Antibody variants against an antibiotic biosynthesis monooxygenase

The target was an antibiotic biosynthesis monooxygenase from Actinomycetota.

Target sequence: MAARGRVVFLVRVAPEKADAFLAAYEQVRHDVARGVPGHVRDQVCRSATDPEQWLITSEWDALEDFEAWERSPEHVDLVRPLRACFTDARSLRFTVVAETTRATPAPLPVP

Starting antibody Fv, with heavy (HC) and light (LC) chains each numbered sequentially: VH: QVQLVQSGAEVKKPGASVKVSCKAFGYTFTGYLMHWVRQAPGQGLEWVGWIYPYNGKTNYAQKFQGRVTMTRDTSISTAYMELSRLRSDDTAVYYCARFPQDGSDSYIWGQGTMVTVSS VL: DIQMTQSPSSVSASVGDRVTIACRASESVGNFLNWYQQRPGKAPQLLIYAASRLASGVPSRFSGSGSGTDFTLTINSLQPEDFATYYCQQFFSSRLTFGGGTKLEIK

Predicted starting complex, target first:
Amino acid sequence: MAARGRVVFLVRVAPEKADAFLAAYEQVRHDVARGVPGHVRDQVCRSATDPEQWLITSEWDALEDFEAWERSPEHVDLVRPLRACFTDARSLRFTVVAETTRATPAPLPVP
Amino acid sequence: QVQLVQSGAEVKKPGASVKVSCKAFGYTFTGYLMHWVRQAPGQGLEWVGWIYPYNGKTNYAQKFQGRVTMTRDTSISTAYMELSRLRSDDTAVYYCARFPQDGSDSYIWGQGTMVTVSS
Amino acid sequence: DIQMTQSPSSVSASVGDRVTIACRASESVGNFLNWYQQRPGKAPQLLIYAASRLASGVPSRFSGSGSGTDFTLTINSLQPEDFATYYCQQFFSSRLTFGGGTKLEIK
């Protein structure tokens, strides 16, 4: 069973393009979620301290699923509206080796 | 070792066709677009098109639409570019190439194939 | 298709000079632009990717800048091995386009 993949996409967007960037993400996000094999979820995050710094992070069933998607001509054409907003972009790719999620609280022991 | 190896030089007459091959080594052939780029003597680089070997989908520069056909044989990891109705201004070195993608400087050019079109 | 206009078409310069080459796209390509160096008789070699990132093995005297439509390749302290032709290439679209090239000649 292949380990899950995590992709971190660090992007810079000029402040005046922030709304255009989010509108472009809205158009792209649902097509990816419906149509790309192995896609699990993604998030767009804005830096708490640098208004030009953004993060798009995604999780994949396997990193190879992301790599197949990234190399496809469909990907290049789909992400053009996002890419038009970037002044800089960098992609970082990871294989997940451990994961912790919120636990369901256990019942409290009776004194 | 990642490598693209192209077929040898060709001399053709106007009106003929030429088919250049590009064999991929050392990587998953079906996993990347294969681009073709040409360069006439003393001139710049000109994109001809791509083929996606996974499914055979192609996209051609407008200038070559109707004259170029790109194909592949996945069993031997080989891409082909065929250019028809050749004219003297098609004389060029033809390259196959895999270009860098986002966040990567990974690339490879074939060695080039000289195609000479002369009467 | 996205047109890439490169200037100047040629430059004569001396060893040690600073040389600047410009590339303009007909529409925004973000930072999705590469620079290549081509020596006579050779296939092009990547210098700069993603507008400003230095490719592996490329000397630090090379740098790239710009985003959107206007891009610059700079060579600080020109060396004899730097005479070659330089091309920009957008990869914003899968339909790639190259600039017309800049031939760098040493005086």

Binding was never measured, and all structures and outcomes here are computed predictions.

Trial 1 made the change LC R53K in CDR-L2 and ranked far worse than the starting design, which remained the running best. The arginine had formed a salt bridge with target D88 while resting against the like-charged target R90. Lysine kept the charge, but its complex could not be modelled reliably, so there were no new contacts to explain the drop.

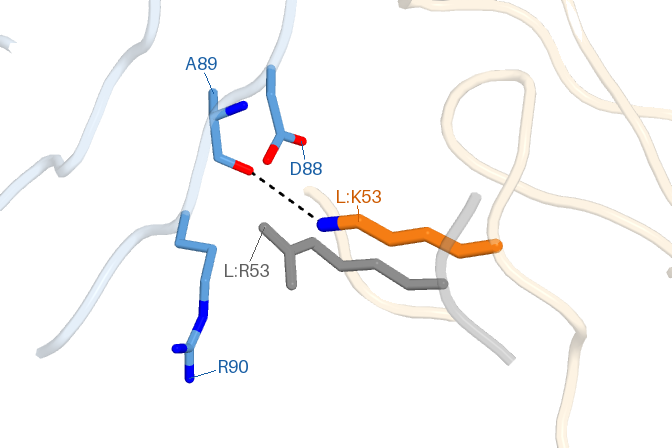
LC R53K beside target D88, A89 and R90, with the old side chain in gray, the new one in orange and target residues in blue. Only one of the repeated predictions is pictured each time, with dashes for its possible hydrogen bonds; the text goes by what most predictions agree on, which may be fewer bonds.

Trial 2, LC N31P in CDR-L1, came out ahead in the prediction. The asparagine had touched target T87 and D88, hydrogen bonding to the latter. Proline gave up that bond but extended the packing to target F86. LC F32 also reached target A89, and LC F91 and F92 gained backbone hydrogen bonds to target R83, although LC S28 lost its bond to target A84. Proline restricts the backbone and may have held the loop in a better-fitting shape. The change was carried forward.

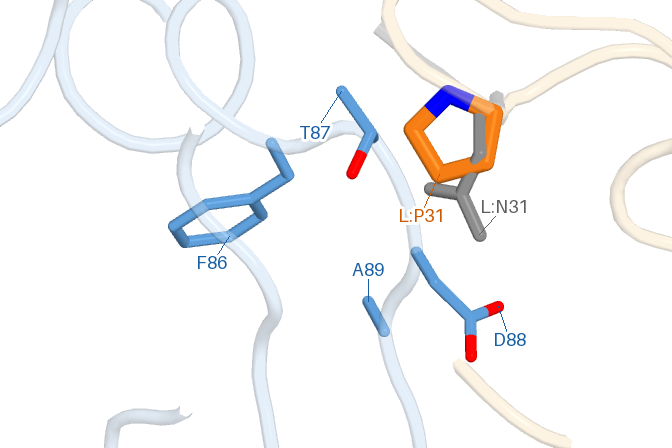
LC N31P with target F86, T87, D88 and A89.

In trial 3, HC Q101W in CDR-H3 ranked worse than the running best and was dropped. The glutamine had only grazed target R71, whereas tryptophan lay against target V76. This added hydrophobic contact did not explain the decline.

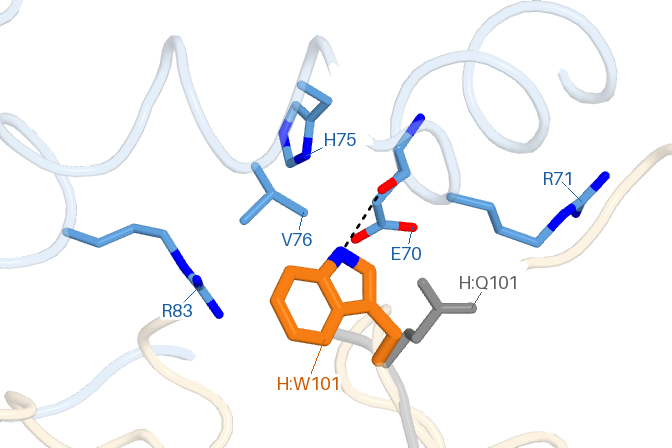
HC Q101W with target E70, R71, H75, V76 and R83.

Trial 4 introduced LC R53Y, which was predicted to bind better. Tyrosine replaced the salt bridge to target D88 with a hydrogen bond and close packing. A bond to the backbone of target A89 disappeared, as did a salt bridge between LC E27 and target R80. Removing a positive charge beside target R90 while still engaging D88 may have outweighed these losses, a relief that lysine could not have offered. The running best now carried LC P31 and Y53.

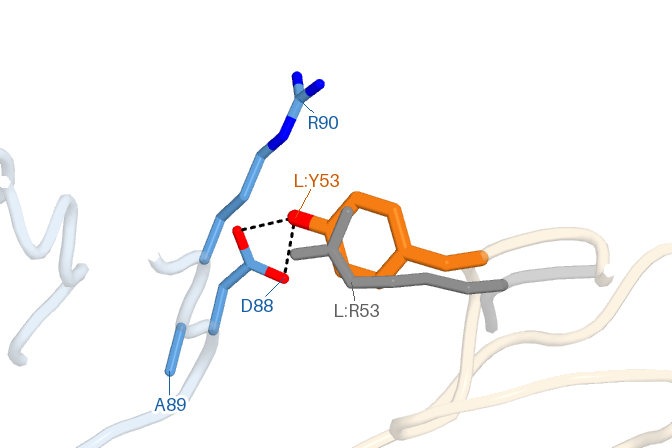
LC R53Y with target D88, A89 and R90.

With LC F32E in CDR-L1, trial 5 came out far behind in the prediction. The phenylalanine had nestled against target R83, F86 and A89. Glutamate formed a salt bridge with R83 but lost the other two partners, and the antibody shifted. The salt bridges from HC K57 to target E74 and from HC D102 to target R83 broke, and HC Q101 left target R71. The new charge pair apparently could not replace the ring's packing, and LC F32 stayed.

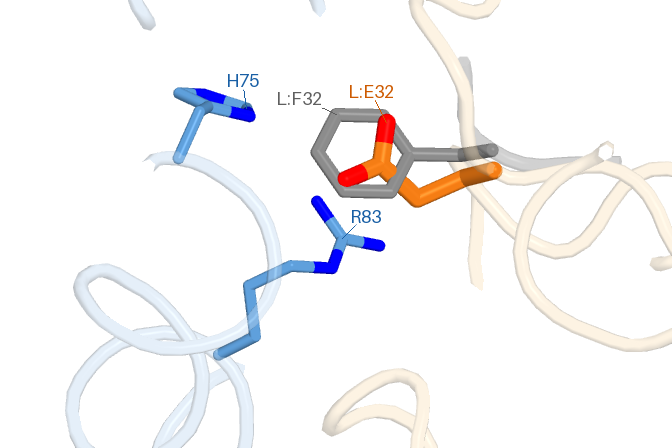
LC F32E with target H75 and R83, the old binder laid onto the new pose.

Trial 6 tested LC V29I in CDR-L1 and ranked about level with the running best. Neither of these similar side chains touched the target consistently. Elsewhere, LC E27 regained its salt bridge with target R80, while LC F92 lost its backbone bond to target R83. The change was not kept.

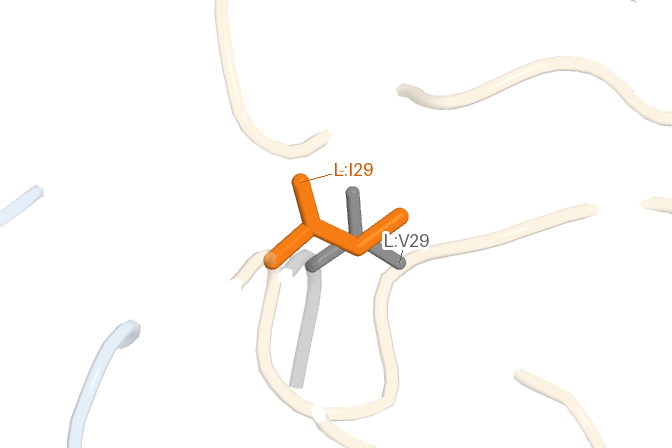
LC V29I, with no target residue near enough to draw.

Trial 7 combined HC Y54K in CDR-H2 with LC L96P in CDR-L3, and the pair ranked better. Neither position had a lasting contact with the target before or after, and HC Q101 eased away from target R71, so the contacts did not account for the gain. An effect on loop shape was possible, but neither change could be credited alone. Both joined the running best.

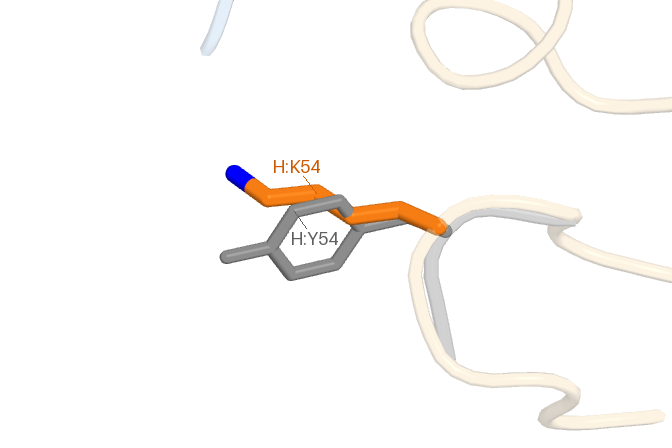
HC Y54K, with no target residue near enough to draw.

LC P31L, in trial 8, was predicted to bind far worse. Leucine still touched target T87 and D88 but no longer F86. LC F32 also lost target F86 and A89, and the framework residue LC S67 lost target T87, while HC D102 gained contact with target E70. Since proline outranked both asparagine and leucine, its compact, rigid ring probably mattered more than hydrophobicity alone. Proline was retained.

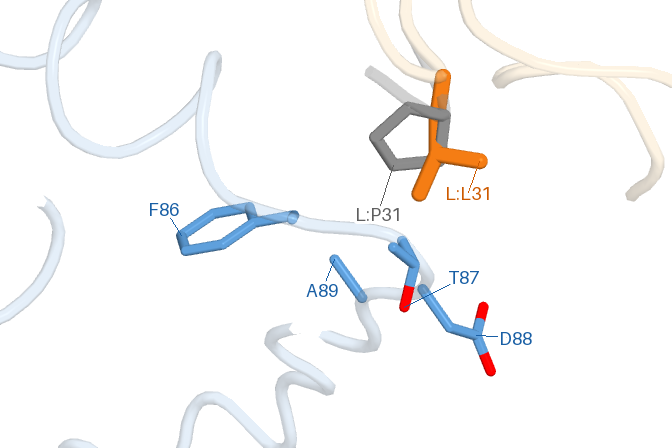
LC P31L with target F86, T87, D88 and A89.

Trial 9 applied HC Q101W to the current running best, and the ranking hardly moved. Where glutamine had brushed target E70 and R71, tryptophan leaned on target E70 and V76 and hydrogen bonded to the E70 backbone. The extra contacts brought no clear predicted benefit, and glutamine stayed.

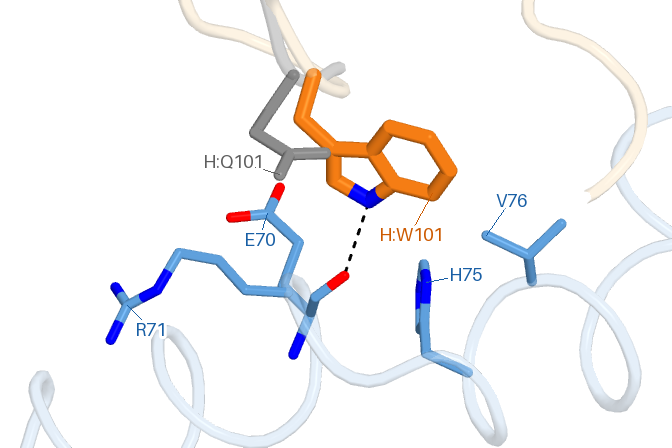
HC Q101W with target E70, R71, H75 and V76.

Trial 10 paired HC Q101Y with LC G30H in CDR-L1 and ranked far worse. Tyrosine made fuller contact with target E70 and R71, and histidine met target D88, whereas glycine had only skimmed target F86. Next door, LC P31 lost target F86 and T87, and LC F32 lost target A89. A bulky replacement for glycine may have displaced CDR-L1, but the effects of the two changes could not be separated. Neither was kept.

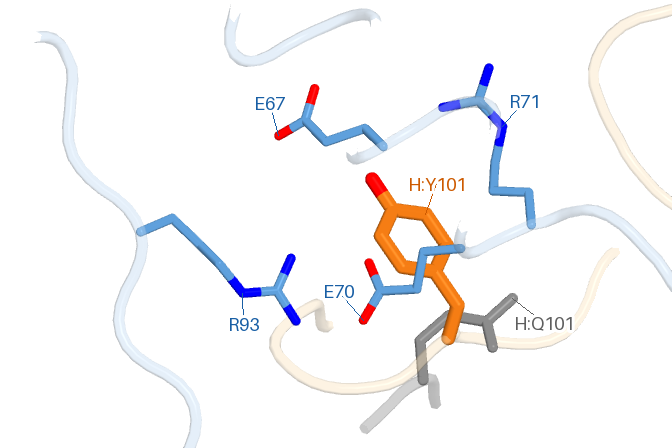
HC Q101Y with target E67, E70, R71 and R93.

In trial 11, LC S94F in CDR-L3 came out behind in the prediction and was set aside. Serine had sat lightly against target V76 and D77. The antibody now docked differently, with the phenylalanine on target R83 and F86 through A89, the patch previously held by LC P31 and F32. Its broad contact thus came with a rearranged interface, perhaps because the ring did not fit in serine's place.

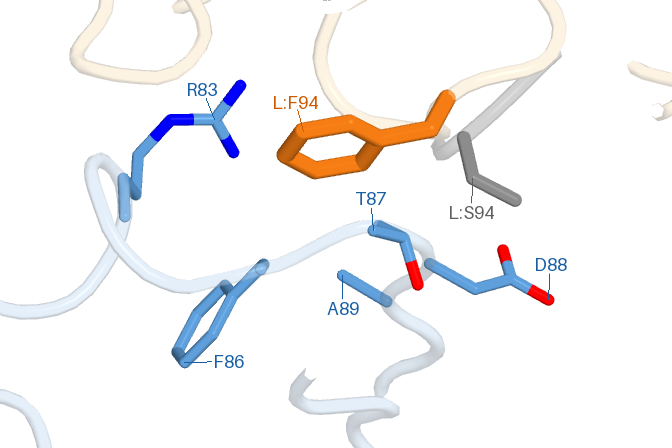
LC S94F with target R83, F86, T87, D88 and A89, the old binder laid onto the new pose.

Trial 12, HC Y52S in CDR-H2, ranked far worse. The tyrosine had covered target S72 and P73, while serine found no stable partner, and HC D102 lost its backbone hydrogen bond to target R93. Aromatic rings stack well against proline, and serine was probably too small to supply that surface. The tyrosine remained.

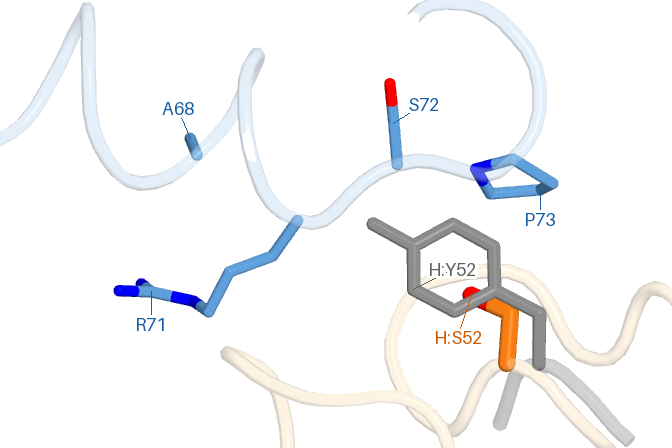
HC Y52S with target A68, R71, S72 and P73.

The change in trial 13 was HC L33Y in CDR-H1, and it was predicted to bind much worse. Leucine had rested on target P73. Tyrosine instead lay against target R71 and hydrogen bonded to its backbone, and HC Y52 also moved from P73 to R71. The larger residue seemed to break up the cluster around the target proline, and it was not carried forward.

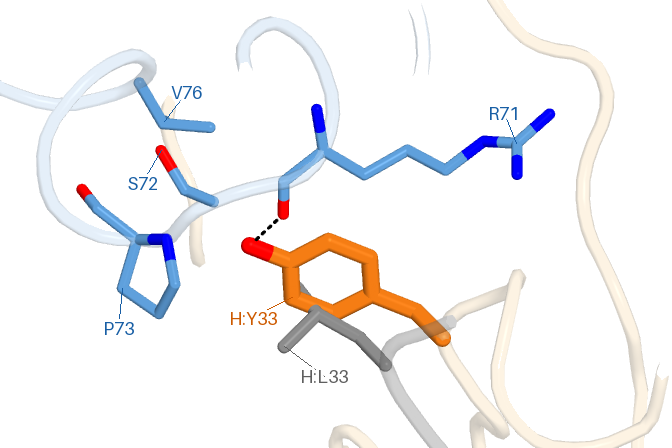
HC L33Y with target R71, S72, P73 and V76.

Trial 14 made LC F32W and LC Y53R together and came out far behind in the prediction. In a shifted pose, tryptophan kept target R83 but traded target F86 and A89 for V76 and V79. LC Y53 had engaged target D88 and R90, whereas arginine touched target V76 and paired with target D77, close to the like-charged R80. HC K57 lost its salt bridge to target E74, and HC D102 its bond to target R93. The reversal of trial 4 probably contributed, but the tryptophan was never tested alone. The running best stood.

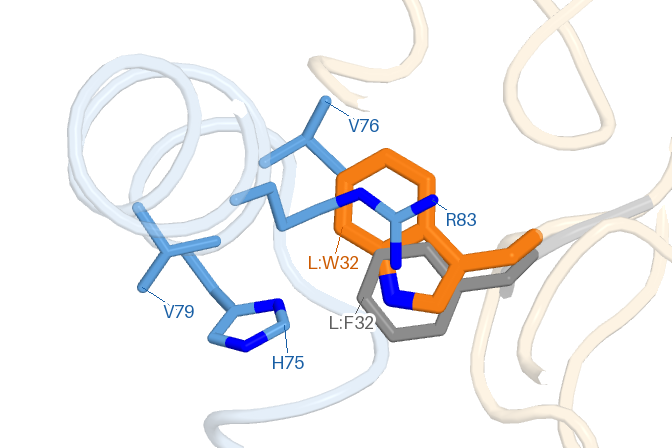
LC F32W with target H75, V76, V79 and R83, the old binder laid onto the new pose.

Trial 15 joined HC D105I in CDR-H3 to LC F92N in CDR-L3 and ranked worse. HC position 105 made no persistent target contact in either form. LC F92 had spread across target R80, R83 and A84, with a backbone bond to R83, while asparagine offered only a hydrogen bond to R83. HC D102, LC I2 and LC S28 gained contacts with target E70, R80 and A84, respectively. Lost aromatic packing was a plausible cause, though neither change was isolated. Both were discarded.

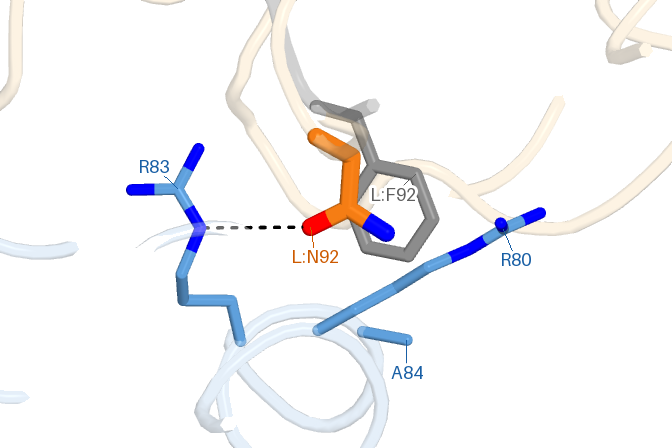
LC F92N with target R80, R83 and A84.

The best design overall came from trial 7 and carried HC Y54K with LC N31P, R53Y and L96P. It ranked far better than the start, and its interface was predicted with confidence.

Final design: VH: QVQLVQSGAEVKKPGASVKVSCKAFGYTFTGYLMHWVRQAPGQGLEWVGWIYPKNGKTNYAQKFQGRVTMTRDTSISTAYMELSRLRSDDTAVYYCARFPQDGSDSYIWGQGTMVTVSS VL: DIQMTQSPSSVSASVGDRVTIACRASESVGPFLNWYQQRPGKAPQLLIYAASYLASGVPSRFSGSGSGTDFTLTINSLQPEDFATYYCQQFFSSRPTFGGGTKLEIK

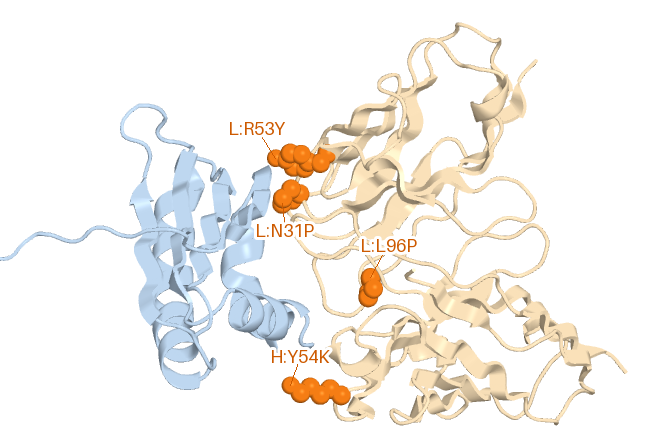
The whole final complex, with the target in pale blue, the binder in pale orange and side chains that differ from the start as orange spheres.

Against this target, the predictions favored close packing on two patches. Along target R80 to R90, they preferred a compact proline at LC 31, phenylalanine at LC 32 and probably at LC 92, and a neutral tyrosine at LC 53 that could hydrogen bond to target D88 beside R90. Around target P73, they favored the hydrophobic cluster of HC L33, W50 and Y52, with leucine at 33 and an aromatic ring at 52. Polar contacts completed the best model, including salt bridges from HC K57 to target E74 and from HC D102 to target R83, and backbone bonds from LC F91 and F92 to that same arginine.

The predictions disfavored positive charge at LC 53, glutamate at LC 32, serine at HC 52, and the bulkier residues tried at LC 31, LC 94 and HC 33, while a large aromatic at HC 101 offered no advantage. Changes that won a new contact while disturbing the packing on target P73 or F86 consistently ranked worse.